Student: How does a small helical protein grip a surface of strands and loops, where greasy side chains lie among charges and backbone groups that need polar partners? The target is a head decoration protein from Roseobacteraceae.

Target sequence: MAYETKTEGPRSLGFALSEAEHGRSRDEVTIASGAGILRPGQVLGKITESGKYVPADPAATDGSQVAVAVLGYSVDASSDDALAVALTRAAQLKGPELIYDDGVDDAAKTQTQIDELAAVGLIVR

Starting minibinder: QSILERVFDAFDSGEYRDSVSELQQNRLLVALMRSESEDERRAALRRFAAENVVGEEFLEFIRRLQ

Computed backbone of the complex, before any changes:
């Protein structure tokens, strides 16, 4: 898939095609301890009880199974909760550059998460 | 353009990718987003520069934002 507008090398948010104002589409979120080292483009779900974010595993039952954000910058939540910048609304995203949890292992699960992101205003192209 | 927007643009461009690690970029952005005024953001930039080893090009960028 050749995409001439793809940002090579110099940009940390290479998966984003467009955003409103940066501050209007980006939030500080808490990544829950034990999530490991996460990379830009990671699709995230929110744990309902704690409000903390983890990779969106379709098998989860705590609310985080629903994709609602995409990680903007690398974060290390291996040992402790970690604060991170994420896209949470009002952006268009490059589908091939998104990272899904290992539990998203077929096209139907992938499409479900794409639809969930669209519901919060994160449009995958 | 606010300090936060200037830093977002700088990191989005990738201009400083060899000067500031990905984890350091996240650390700085979180500190700037938690600040409530431009004066607090200038202080956060100074603390970041004092507490982290970053490339000279980024130190010059921070100085321009003071």
């Amino acid at each position: 898939m050749a995409y001439e507008t793809k940002t090579e090398g110099p940009r940390s948010l290479g998966f984003a095609l467009s955003e409103a104002e940066h501050g209007r589409s980006r939030d500080e979120v808490t990544i829950a301890s034990g999530a490991g080292i996460l990379r830009p483009g990671q699709v995230l779900g929110k744990i309902t009880e704690s409000g903390k974010y983890v990779p969106a595993d379709p098998a989860a039952t705590d609310g985080s199974q629903v994709a609602v954000a995409v990680l903007g910058y690398s974060v290390d939540a291996s040992s402790d909760d970690a604060l991170a910048v994420a896209l949470t609304r009002a952006a268009q995203l490059k589908g091939p550059e998104l990272i899904y949890d290992d539990g998203v292992d077929d096209a139907a699960k992938t499409q479900t998460q794409i639809d969930e992101l669209a519901a919060v205003g994160l449009i995958v192209r | 353009q606010s300090i936060l927007e200037r830093v977002f643009d700088a990191f989005d461009s990738g201009e400083y990718r060899d000067s500031v690690s990905e984890l350091q970029q996240n650390r700085l952005l979180v500190a700037l987003m938690r600040s409530e005024s431009e004066d607090e953001r200038r202080a956060a930039l100074r603390r970041f520069a004092a507490e982290n080893v970053v490339g000279e090009e980024f130190l010059e960028f921070i100085r321009r934002l003071q």

Tutor: It has to cover the greasy parts while giving the polar groups something in return for the water they lose. Every structure and outcome we discuss is predicted, and none is measured.

Student: With the starting design as the baseline, where does the R34W candidate land?

Tutor: Far below it in predicted binding. Binder Arg34, on helix 2, forms a salt bridge with target Glu28 and rests against target Leu83. With tryptophan, no reliable docking emerges, plausibly because a bulky, neutral ring cannot replace that charge pair.

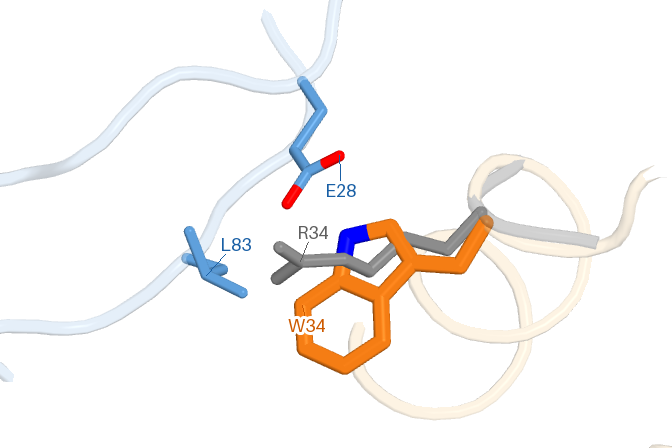
R34W overlaid on the earlier pose, with the old side chain gray, the new one orange, and target Glu28 and Leu83 blue. Here and below, any dashes link polar atoms that lie close in one sampled model; only those that persist from model to model count as bonds in the text.

Student: What happens to binding with D12R and N26R?

Tutor: It is predicted to fall sharply. Binder Asp12, on helix 1, pairs with target Arg26 and hydrogen-bonds to target Tyr73. Binder Asn26, on helix 2, hydrogen-bonds to the target backbone at Leu83 and Val85. Arginines could bring repulsion at the first site and crowding at the second, but the complex is too uncertain to tell.

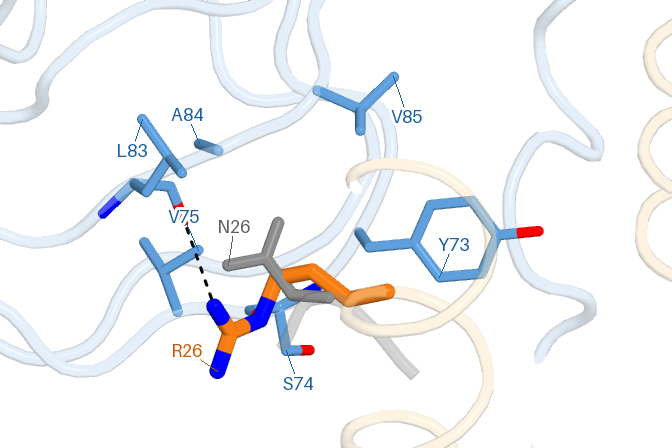
N26R near target Tyr73, Leu83, Ala84 and Val85.

Student: Is Q25L an improvement or a regression?

Tutor: A large predicted regression. Binder Gln25, on helix 2, only grazes target Tyr73, yet leucine leaves the binder without a convincing placement. So light a contact doesn't explain the loss.

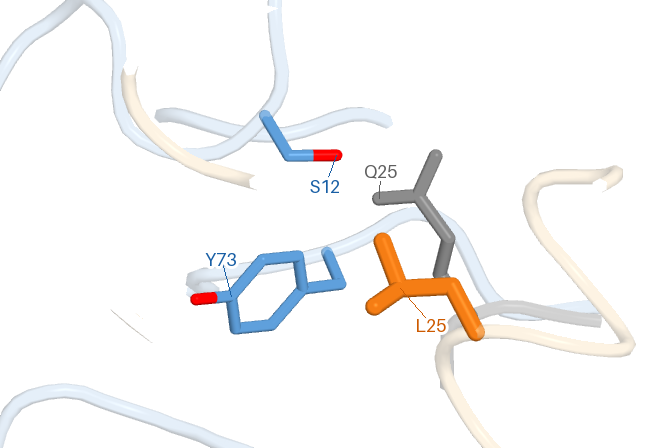
Q25L near target Ser12 and Tyr73.

Student: Assume E5R, D12A, G14S and R17I are introduced. Is binding predicted to drop?

Tutor: Yes, it is predicted to drop, and the docking becomes uncertain. Binder Glu5, on helix 1, sits near the like-charged target Glu21. In the binder's loop, Gly14 brushes target Arg11 and Arg17 has no lasting partner. Losing the salt bridge of binder Asp12 is a reasonable suspect, though it isn't isolated.

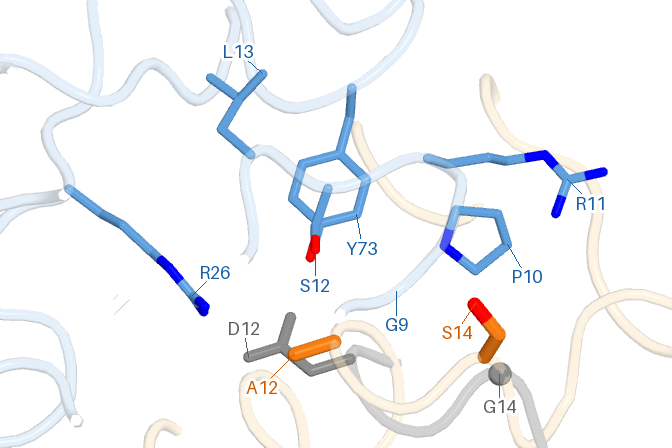
D12A and G14S near target Arg11, Arg26 and Tyr73.

Student: Does the F8W candidate retain less affinity than the baseline?

Tutor: No, it is predicted to retain about the same. Binder Phe8, on helix 1, touches the target's His22, Arg26, Tyr73 and Val85, while tryptophan keeps only Arg26. Binder Asp9 loses its hydrogen bond to target His22, but binder Gln25 settles against target Tyr73, perhaps compensating. The change isn't kept.

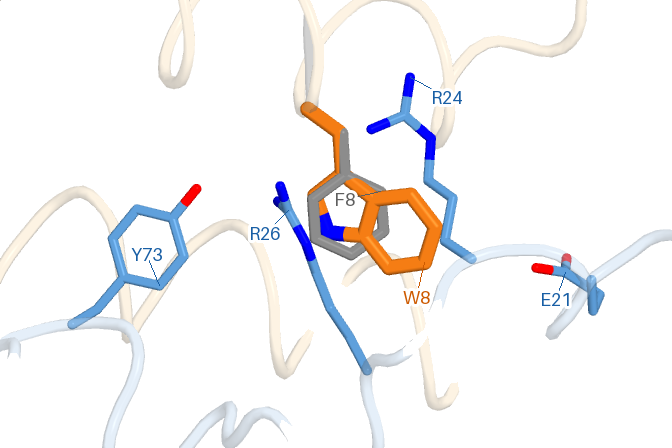
F8W near target Arg26 and Tyr73, with the old binder overlaid on the new pose.

Student: Does L23F leave affinity as it is?

Tutor: No, predicted affinity increases. Binder Leu23, on helix 2, lies against target Ser74 and Val75. Phenylalanine keeps those contacts and reaches target Ile37 and Asp76, while binder Gln25 closes in on target Tyr73. The broader ring seems to cover this patch more fully. L23F joins the baseline.

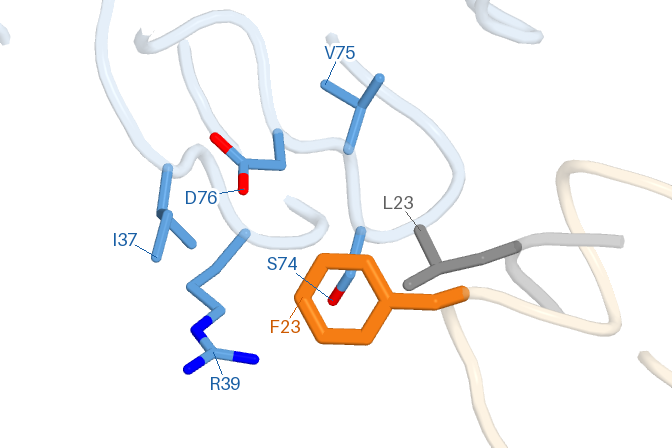
L23F near target Ile37, Ser74, Val75 and Asp76.

Student: Where does a candidate with D9E, D12G, Q25L and V30N land?

Tutor: Far below the new baseline, with no trustworthy arrangement predicted. Binder Asp9 has no regular partner by now, but the other changes remove the salt bridge to target Arg26, alter a contact with target Tyr73, and put a polar amide where binder Val30 meets target Leu83 and Ala84. Any could contribute.

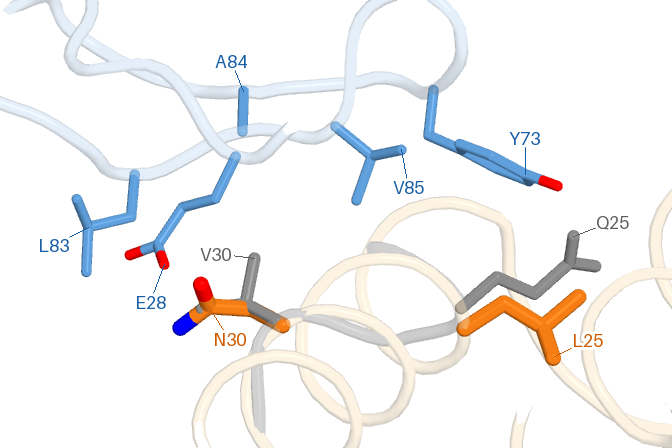
V30N and Q25L overlaid on the earlier pose, near target Tyr73, Leu83 and Ala84.

Student: What happens to binding with E22P, L29R, V30L and R34T?

Tutor: It is expected to fall steeply, and no clear pose remains. All lie on binder helix 2, where Glu22 hydrogen-bonds to target Ser74, Leu29 leans on target Tyr73, Val30 covers target Leu83, and Arg34 pairs with target Glu28. Proline may disturb the helix, arginine puts charge into a greasy contact, and threonine gives up the salt bridge.

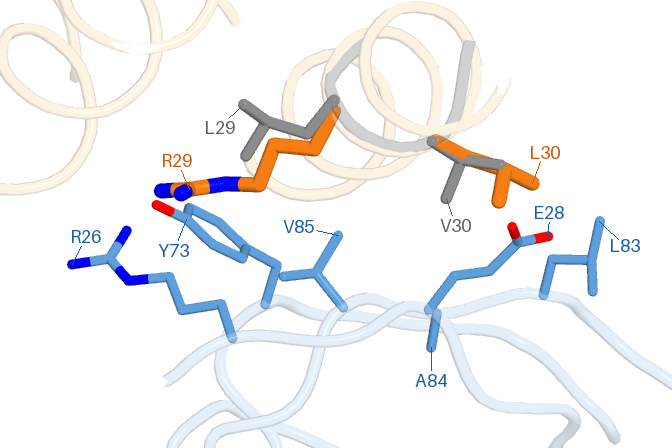
V30L and L29R overlaid on the earlier pose, near target Tyr73, Leu83 and Ala84.

Student: Are D9M, E22M, N26L and R34K together an improvement or a regression?

Tutor: A severe regression in the predictions, with no dependable docking. Lysine keeps the charge facing target Glu28, but methionine and leucine are poor substitutes for binder Glu22 and Asn26 as hydrogen-bond partners. That may be the cost, though the changes can't be separated.

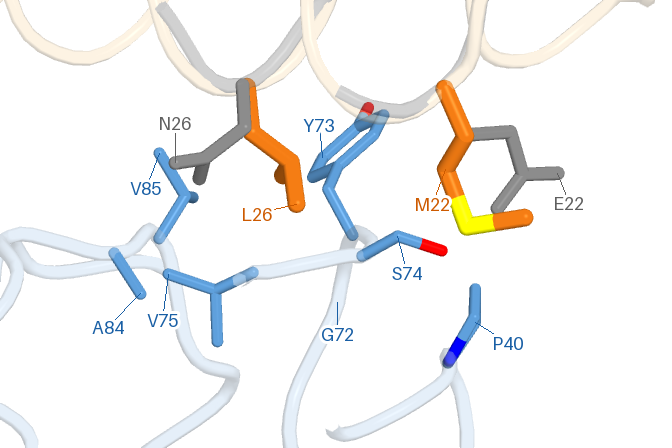
N26L and E22M overlaid on the earlier pose, near target Pro40, Tyr73, Ser74 and Val85.

Student: Suppose M33H and R34L are introduced. Is binding predicted to drop?

Tutor: Yes, it is predicted to drop a long way. Binder Met33, on helix 2, lies across target Asp27 and Val85. Histidine is stiffer and more polar, and the neighbouring leucine cannot pair with target Glu28. Either might explain why the binder finds no settled position.

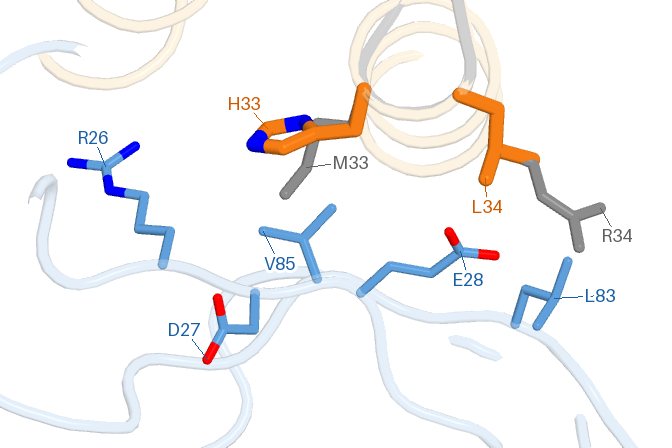
M33H and R34L overlaid on the earlier pose, near target Asp27, Glu28 and Val85.

Student: Does the candidate with E5I and F23W retain less affinity?

Tutor: Yes, its computed affinity is lower. Isoleucine removes the like charge near target Glu21 but only skims target His22 and Gly23. Tryptophan keeps target Ser74 and Val75 while losing Ile37 and Asp76, and binder Asp12 loses its hydrogen bond to target Tyr73. The larger ring may fit less well, although E5I could share the blame.

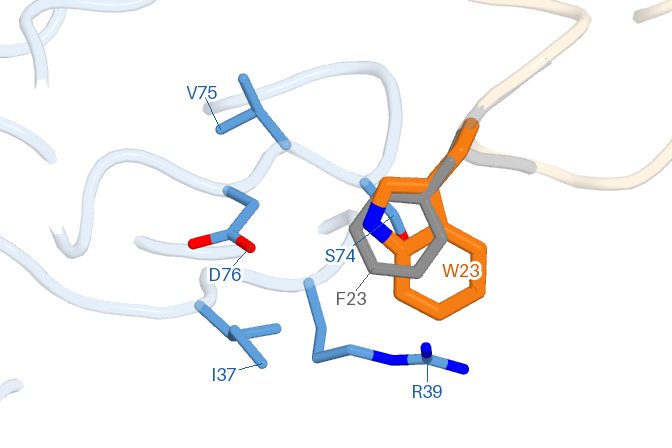
F23W near target Ile37, Ser74, Val75 and Asp76.

Student: Do R17E and E22A leave affinity unchanged?

Tutor: No, modelled affinity rises. Binder Glu22 touches target Pro40 and hydrogen-bonds to target Ser74, whereas alanine nestles against that serine with a backbone-to-backbone hydrogen bond. A small side chain may let the main chains approach, despite lost contacts elsewhere with target Val85, Tyr73 and Glu28. Binder position 17 has no stable contact either way, but its charge reversal could matter too. Both changes are kept.

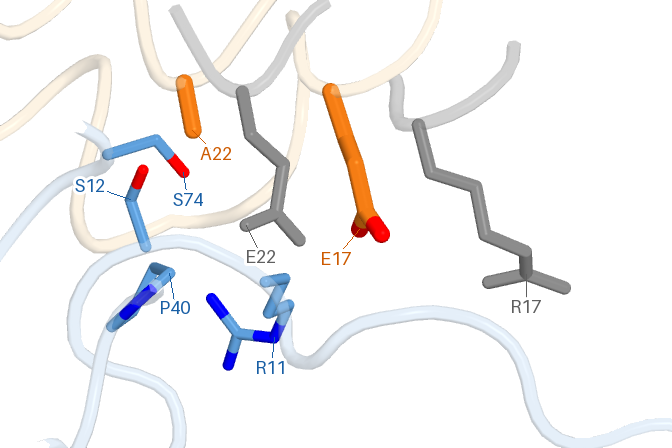
E22A and R17E near target Arg11, Pro40 and Ser74.

Student: Where does N26G with M33Q land relative to that baseline?

Tutor: Far below it, with an unreliable predicted complex. Glycine removes the amide that binder Asn26 offers the target backbone and may loosen the helix. Glutamine makes the contact with target Val85 more polar. Both could hurt.

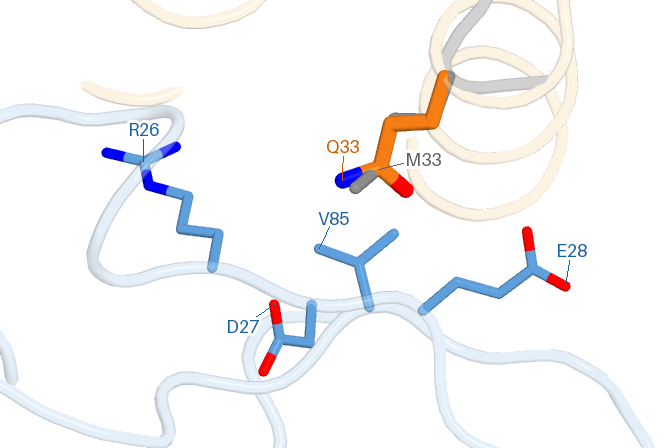
M33Q overlaid on the earlier pose, near target Asp27 and Val85.

Student: What happens to binding with E5A?

Tutor: It is predicted to go down. Binder Glu5 now touches target His22, and so does alanine, so the contacts offer no explanation.

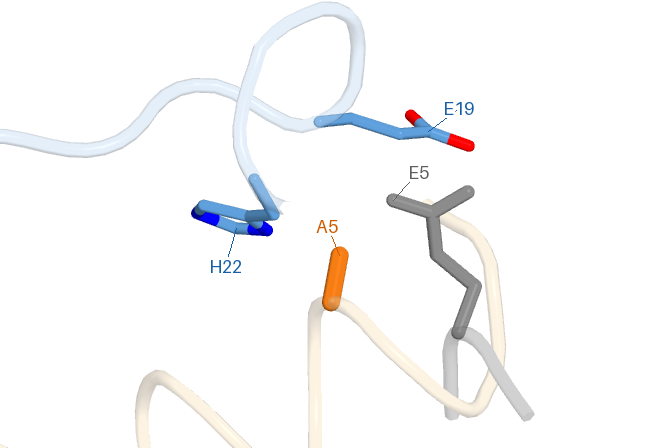
E5A near target Glu19 and His22.

Student: Is the combination of E5A, R41S, V53R and E60A an improvement or a regression?

Tutor: A predicted improvement. The binder shifts, its Met33 gains contact with target Glu28, and its positions 5 and 9 let go of target His22. Binder positions 41 on helix 3, 53 in a loop and 60 on helix 4 make no persistent target contact before or after. Since E5A alone does worse, the other changes presumably matter, but the contacts don't show how. All four enter the baseline.

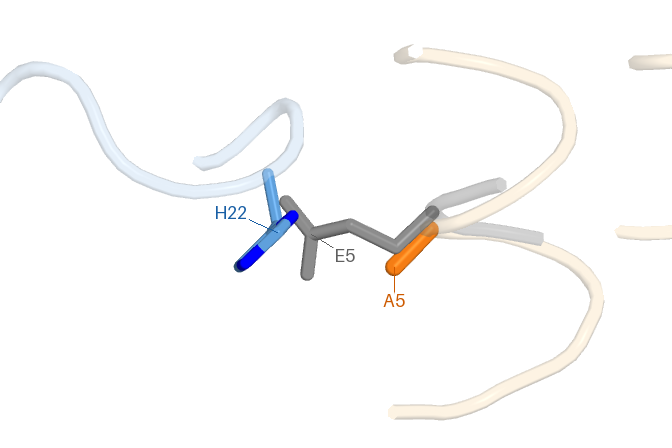
E5A near target His22.

Student: Assume F23V is introduced. Is binding predicted to drop?

Tutor: Yes, it is predicted to drop sharply. Binder Phe23 spans target Ile37, Ser74 and Val75, while valine reaches only the serine. The backbone hydrogen bond of binder Ala22 also disappears, suggesting that the ring helps seat its neighbour.

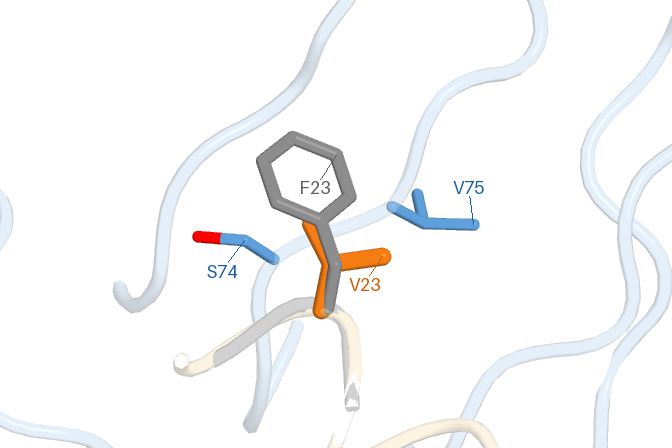
F23V near target Ser74 and Val75, with the old binder overlaid on the new pose.

Student: Does the N26L candidate retain less affinity?

Tutor: Yes, far less is predicted, and no credible pose survives. Binder Asn26 fits against target Tyr73 and Ala84 while bonding to the backbone of target Leu83 and Val85. Leucine is similar in size but lacks the amide, so those hydrogen bonds probably matter greatly.

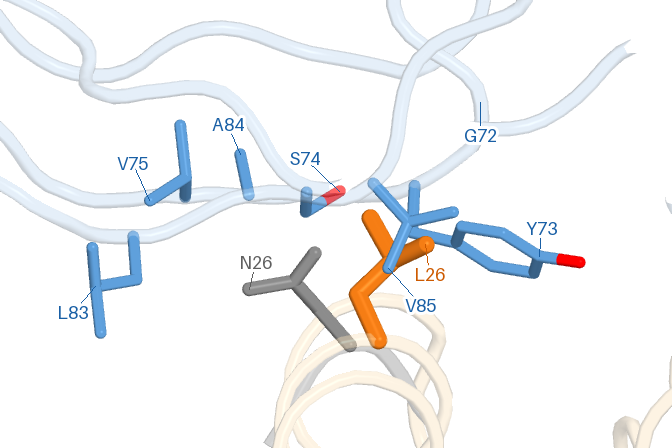
N26L overlaid on the earlier pose, near target Tyr73, Leu83, Ala84 and Val85.

Student: Do F8M and V30A leave affinity intact?

Tutor: No, computed affinity plunges, and the binder's placement is doubtful. In the baseline, binder Phe8 rests on target Arg26, and binder Val30 on target Leu83 and Ala84. Losing the flat ring and trimming the valine may leave too little snug contact.

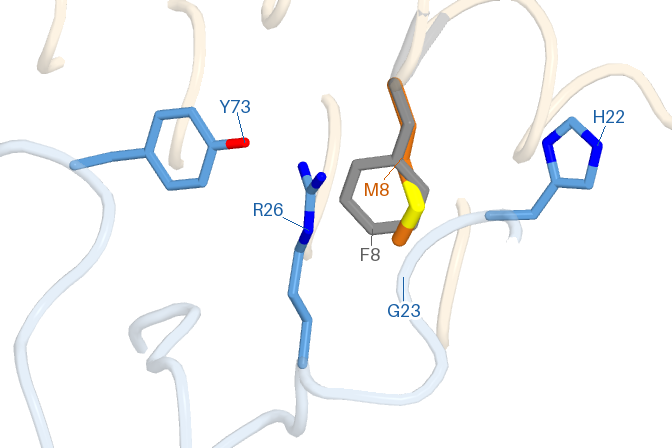
F8M overlaid on the earlier pose, near target His22, Arg26 and Tyr73.

Student: Where does N26F with V30N land?

Tutor: Far below the baseline, with no convincing complex predicted. Phenylalanine cannot supply binder Asn26's hydrogen bonds, and the new asparagine faces the greasy target Leu83 and Ala84. Each site probably receives chemistry that suits it poorly.

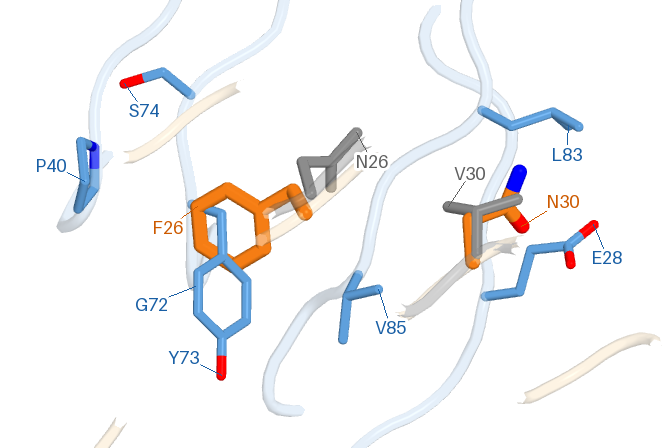
N26F and V30N overlaid on the earlier pose, near target Tyr73, Leu83 and Val85.

Student: Which design comes out best overall?

Tutor: The one carrying E5A, R17E, E22A, L23F, R41S, V53R and E60A. It is predicted to bind far better than the start, with a confidently modelled interface.

Its sequence: QSILARVFDAFDSGEYEDSVSAFQQNRLLVALMRSESEDESRAALRRFAAENRVGEEFLAFIRRLQ

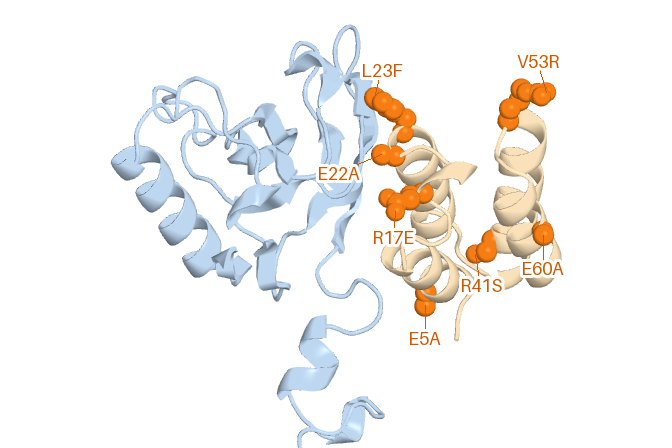
The final complex, with the target pale blue, the binder pale orange, and side chains that differ from the start as orange spheres.

Student: So what does this target want from a binder?

Tutor: The predictions favor an interface carried by binder helix 2. Single changes make the clearest case for phenylalanine at 23 over target Ile37, Ser74 and Val75, asparagine at 26 for the backbone of target Leu83 and Val85, arginine at 34 opposite target Glu28, and glutamine over leucine at 25.

Combined changes give weaker support to a small residue at binder position 22, to the hydrophobic Leu29, Val30 and Met33 along the same helix, and to the binder's Phe8 and Asp12 facing target Arg26. Tryptophan is also tolerated at 8.

On the binder, the predictions argue against shrinking the side chain at 23 or assuming a bigger ring fits better, giving up either salt bridge, making the greasy contacts polar, and trading the amide of Asn26 for a hydrophobic group.